User: I have a 68-residue minibinder aimed at the exodeoxyribonuclease V alpha chain from Bacillaceae, possibly just one domain of it.

Target: MRRKKAGGWLLQEQQILALDGRTFIKGVCLAVIFHNEETLYTVVRVRVEETNEAPVEEEVVVTGYFPRLNEGDVYIFYGQFRQHPRFGRQYAASQFRKQLPNTKEGVIHYLSSGLFKGIGKKTAAAIVETLGENAIAAILRDPKALERVPKLTKKKGEAAVRCASRPRRA

Starting design: NKKKQKKLVKKQFKEAIKIFKKRDVDPELVRELEEALEKFDENEDVDEGMDAFEMFLIEFDKELRKKQ

How does the design sit on the target?

Advisor: The prediction finds no placement it can trust, so there are no contacts to describe yet. Every structure and outcome here is computed, a presumably reasonable guess rather than a measurement. Each candidate is built on, and compared with, the best design so far.

User: What happens with L8Q in the binder's first helix and F53H in its third?

Advisor: This candidate scores below the start. Both edits make hydrophobic side chains more polar, but with the placement still uncertain, no contact explains the drop.

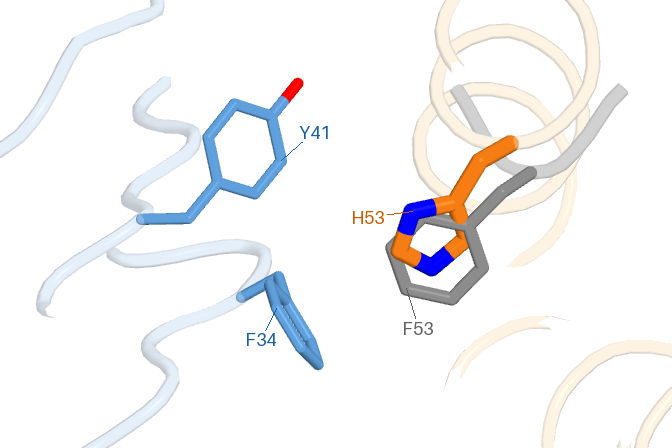
F53H near target F34 and Y41, with the old side chain gray, the new one orange and target residues blue. The close-ups each come from a single predicted structure, whose polar contacts are dashed; a bond that most other predictions lack is treated as absent in the text.

User: And R23D in the first helix, with E54A in the third?

Advisor: Predicted binding is about the same. Reversing one charge and removing another leaves the binder without a settled position.

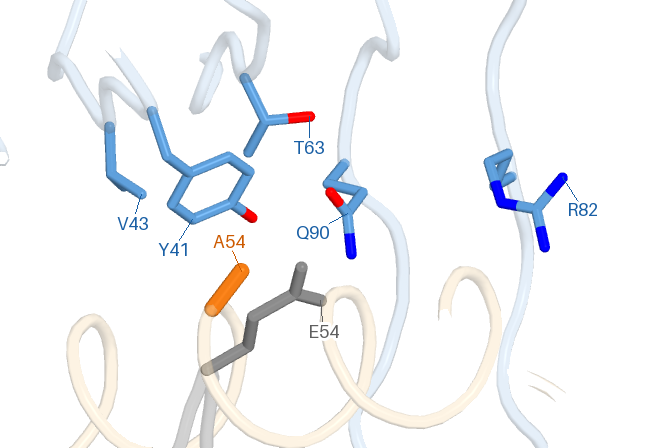
E54A with target Y41, V43, T63, R82 and Q90.

User: What about R65Y, near the end of the third helix?

Advisor: It is predicted to weaken binding. An aromatic ring replaces a positive charge, though the docking is too uncertain to say why that hurts.

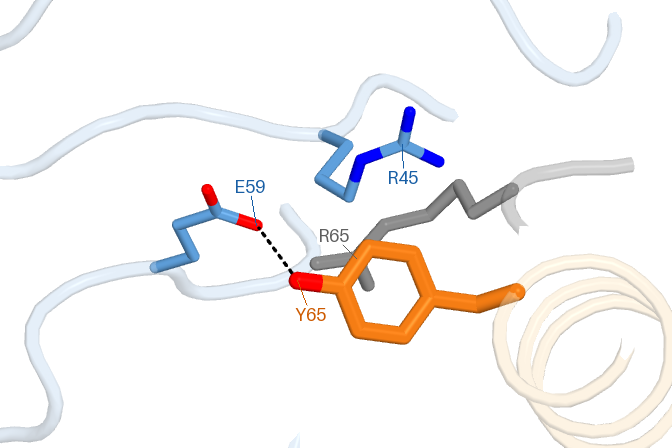
R65Y with target R45 and E59.

User: How does L8K do?

Advisor: It scores level with the start, which remains the best design so far. Lysine gives no clearer placement than leucine.

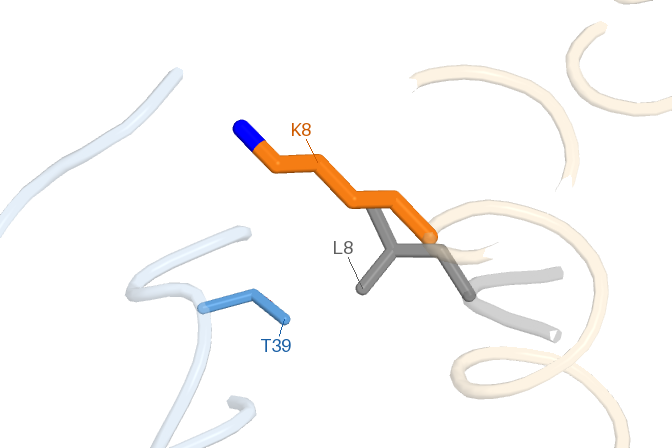
L8K with target T39.

User: Suppose Q12W, F53D and L57M come together?

Advisor: Predicted affinity decreases. The first helix gains a bulky ring and the third trades one for a charge, but without a dependable pose the cause stays open.

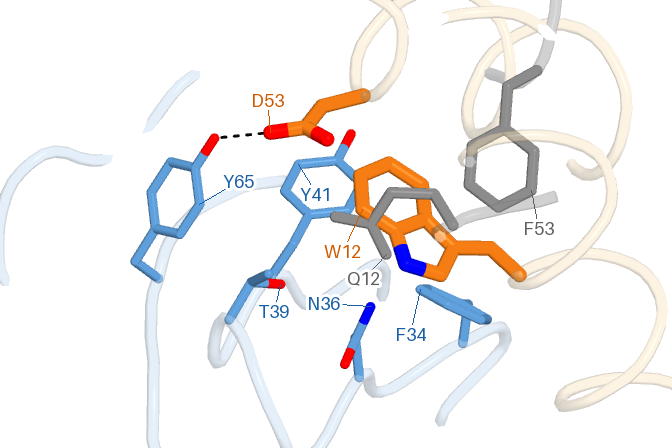
Q12W and F53D with target F34, N36, T39, Y41 and Y65.

User: What does I19V do in the first helix?

Advisor: The modelled interface improves, making this the best design so far. The binder now settles against the target's strands and neighbouring loops. Its V19, one carbon smaller than isoleucine, only grazes target F34, so direct contact hardly explains the gain.

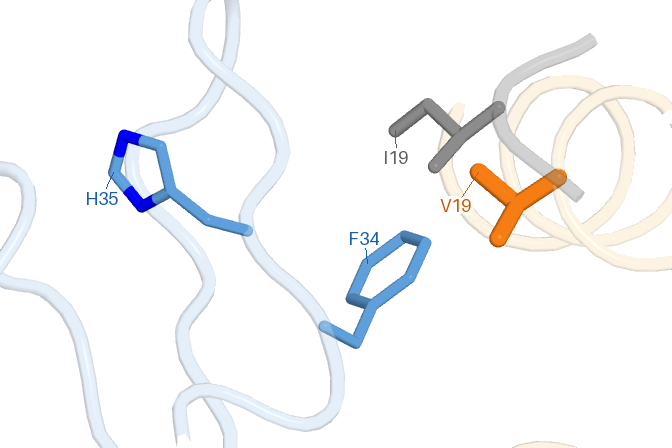
I19V with target F34 and H35.

User: On that background, what about K11Q, I58L and D61M?

Advisor: The candidate scores below the best design so far, and the placement becomes unreliable again. Beforehand, binder K11 forms a salt bridge with target E38, binder I58 rests on target F87, and binder D61 lies against target I33 while pairing with target R45. Removing those charges plausibly matters, though no edit is isolated.

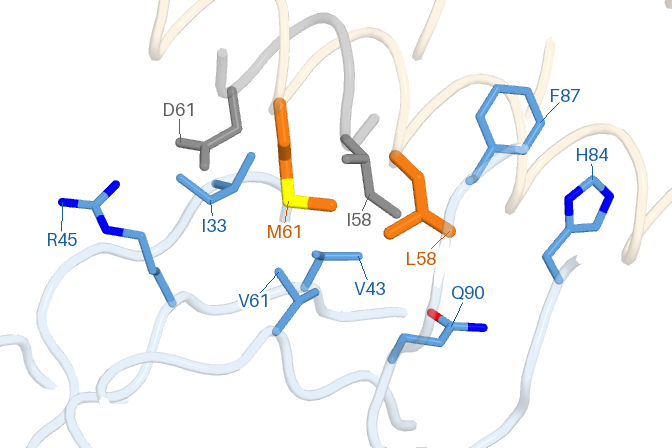
I58L and D61M with target residues including I33, R45, F87 and Q90.

User: How do K7A, Q12M and E15Q fare, all in the first helix?

Advisor: Predicted binding is much stronger, and all three carry forward. Binder position 7 makes no lasting contact either way. Binder Q12 hydrogen-bonds to target N36 and T39 and leans on T39 and Y41; M12 gives up those bonds but nestles against all of them, plus target F34. Binder E15 lies against target F34 and N36, whereas Q15 keeps F34 and hydrogen-bonds to N36 and the backbone of H35.

Nearby, binder L8 now meets target E38 and T39, and binder A16 meets target F34, although binder K11 stops packing against target E38. Methionine probably suits the aromatic surface, and glutamine can donate hydrogen bonds that glutamate cannot, but the credit belongs to the set.

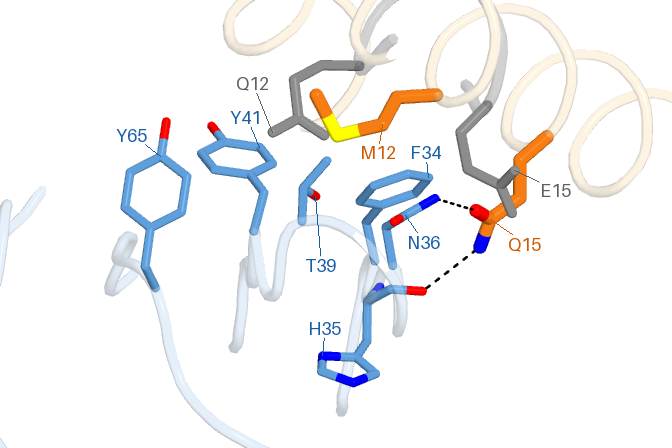
Q12M and E15Q with target F34, H35, N36, T39, Y41 and Y65.

User: What about M55E in the third helix?

Advisor: The modelled interface deteriorates. Like methionine, binder E55 touches target H84 and F87, and it adds a salt bridge with target R86, while binder E54 gains a hydrogen bond to target Q90. Perhaps these do not repay the cost of holding a charge against the target's F87 ring.

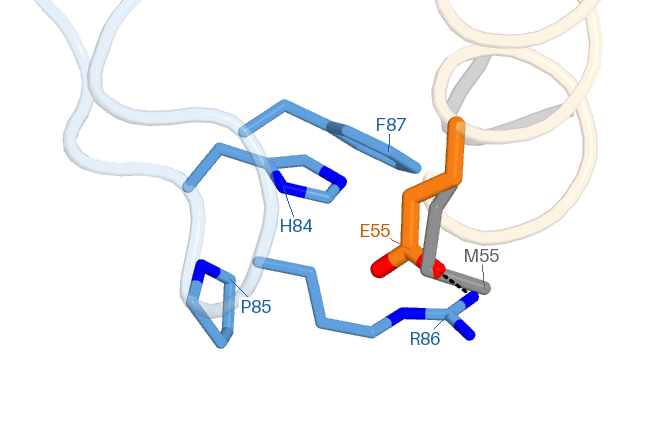
M55E with target H84, P85, R86 and F87.

User: And V19M together with E59K?

Advisor: Predicted affinity increases, so both join the best design so far. Binder V19 has no consistent contact by now, while the longer M19 reaches target F34. Binder K59 keeps glutamate's contact with target F87 but loses its salt bridge with target R86. Binder E54 also gains a hydrogen bond to target T63 and packing against target Q90. The added hydrophobic contact may help, but the edits' shares are unknown.

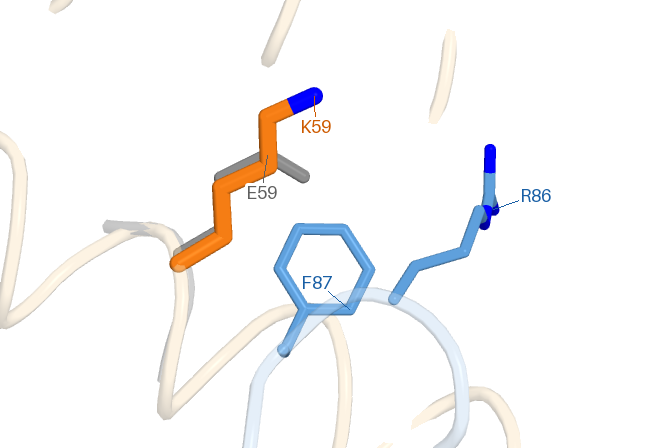
E59K with target R86 and F87.

User: What does F60Y do in the third helix?

Advisor: The modelled interface is essentially unchanged, and the edit is not kept. Either ring lies against target I33, so the extra hydroxyl seems to add little.

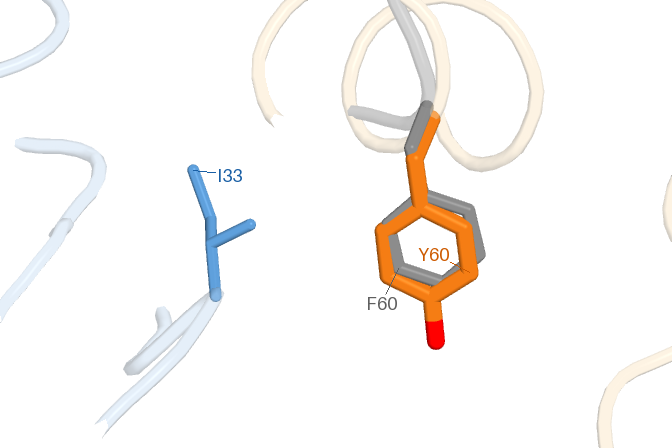
F60Y with target I33.

User: How about Q15R?

Advisor: Predicted binding is weaker. Binder R15 still touches target F34 and bonds to the target's H35 backbone, but the hydrogen bond to target N36 disappears, and binder M12 loses target T39. Glutamine's shorter, neutral amide apparently fits this strand better.

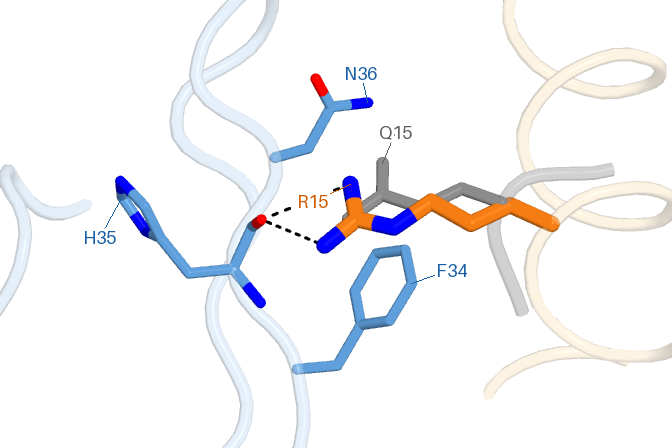
Q15R with target F34, H35 and N36.

User: What if the third helix takes I58D and R65K?

Advisor: The pair is predicted to weaken binding. Binder I58 sits against target Q90, whereas D58 touches target F87 instead, and binder E54 loses its hold on target T63 and Q90. Binder K65 behaves like arginine, forming a salt bridge with target E59 while lying against the like-charged target R45. That makes the new charge at 58 the likelier cause, though unproven.

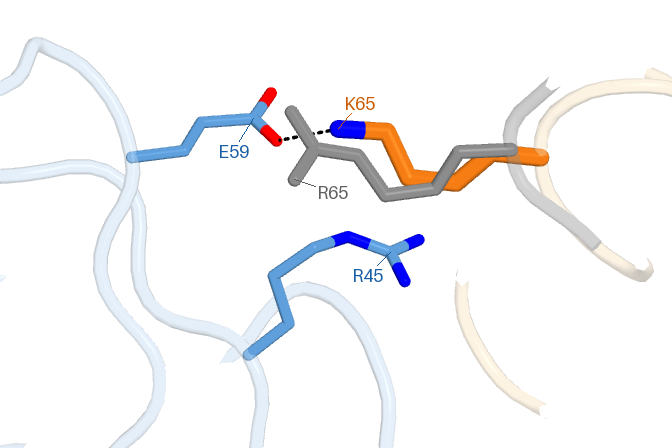
R65K with target R45 and E59.

User: And M19V, I58V and K62R?

Advisor: This scores below the best design so far. Shortening binder position 19 gives up target F34. Binder V58 still meets target Q90, and binder R62 keeps lysine's hydrogen bond to the target's F87 backbone while adding packing on that residue. Binder E54 loses its bond to target T63 and its contact with Q90. The smaller hydrophobic side chains may fill the interface less well.

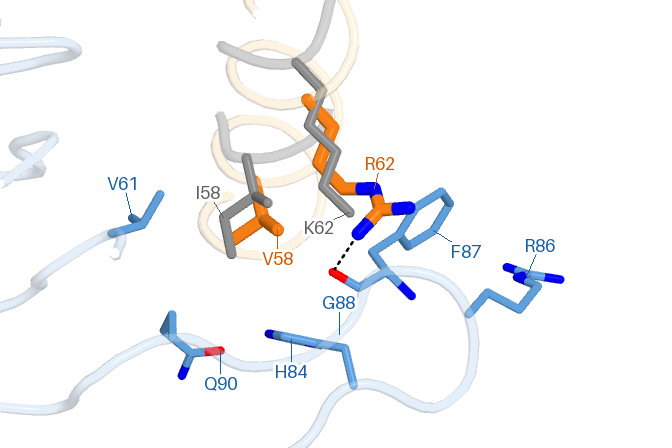
I58V and K62R with target residues including V61, R86, F87 and Q90.

User: What about E54L alone?

Advisor: It is predicted to strengthen binding and enters the best design so far. Binder E54 hydrogen-bonds to target T63 and touches T63 and Q90. Leucine forfeits the bond but keeps both neighbours and adds target V43 and F87. Binder I58 also picks up target F87, as binder K59 leaves it. This partly hydrophobic patch seems to prefer an uncharged side chain that fills it.

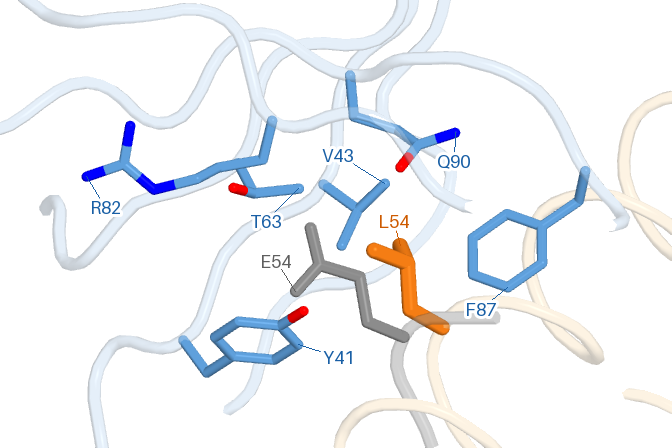
E54L with target Y41, V43, T63, R82, F87 and Q90.

User: How does a candidate with K22R, V46I and L54N compare?

Advisor: Predicted affinity holds about steady, and the edits are not kept. Binder positions 22 and 46 stay clear of the target. Binder N54 exchanges leucine's packing for hydrogen bonds to target Y41 and Q90. Binder M19 loses target F34, and binder I58 moves from target F87 to V61. The new bonds may offset the lost packing, suggesting a neutral polar residue can also serve at 54.

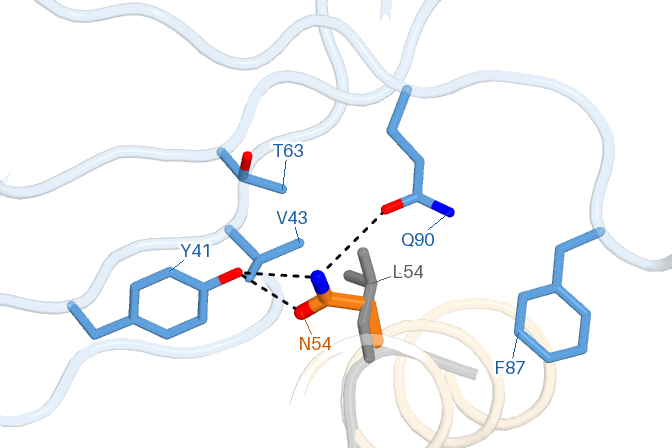
L54N with target Y41, V43, T63, F87 and Q90.

User: What happens with M12F and L54A?

Advisor: The modelled interface deteriorates sharply. Binder F12 has the same target neighbours as methionine, but binder A54 merely brushes target Y41 and Q90, abandoning V43, T63 and F87. Binder L8 loses target E38, binder Q15 its bond to the target's H35 backbone, and binder I58 target F87. New contacts from binder E48, D51 and A52 to target H84, R82 and F87, respectively, do not compensate. A gap at 54, a rigid ring at 12, or both could be responsible.

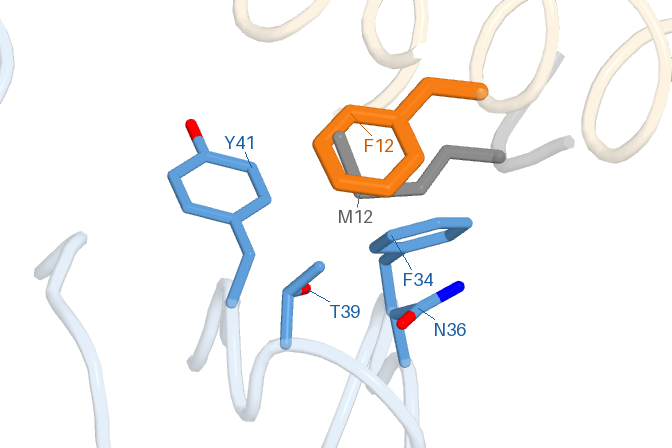
M12F with target F34, N36, T39 and Y41.

User: Which design is best overall?

Advisor: The one carrying K7A, Q12M, E15Q, I19M, E54L and E59K. It scores far above the start, with a confidently predicted interface formed by its first and third helices.

Final design: NKKKQKALVKKMFKQAIKMFKKRDVDPELVRELEEALEKFDENEDVDEGMDAFLMFLIKFDKELRKKQ

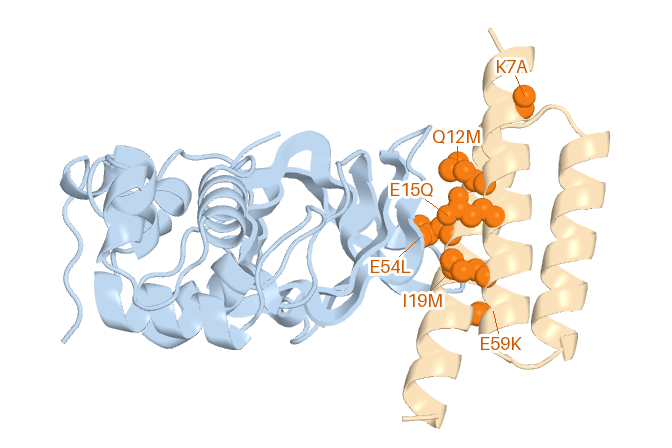
The final complex, with the target pale blue, the binder pale orange and side chains differing from the start as orange spheres.

User: So what does this target want from a binder?

Advisor: The predictions favor hydrophobic cover over the target's F34, Y41, V43 and F87. Binder M12, M19, M50, F53 and L57 cover the area around the first two, and binder L54, M55 and I58 gather on the target's F87 side. Leucine at 54 has the most direct support, although asparagine appears tolerated.

At the edges, they favor glutamine at binder 15 for the target's N36 and H35 backbone. The modelled design also pairs binder K11, D61 and R65 with target E38, R45 and E59, respectively, and rests binder L8 on target E38 and T39.

They argue against glutamate at binder 54 or 55, even when it makes a polar bond, and against arginine at 15. With less certainty, because the edits come in groups, they also discourage aspartate at 58, removing the charges at 11 and 61, and combining phenylalanine at 12 with alanine at 54.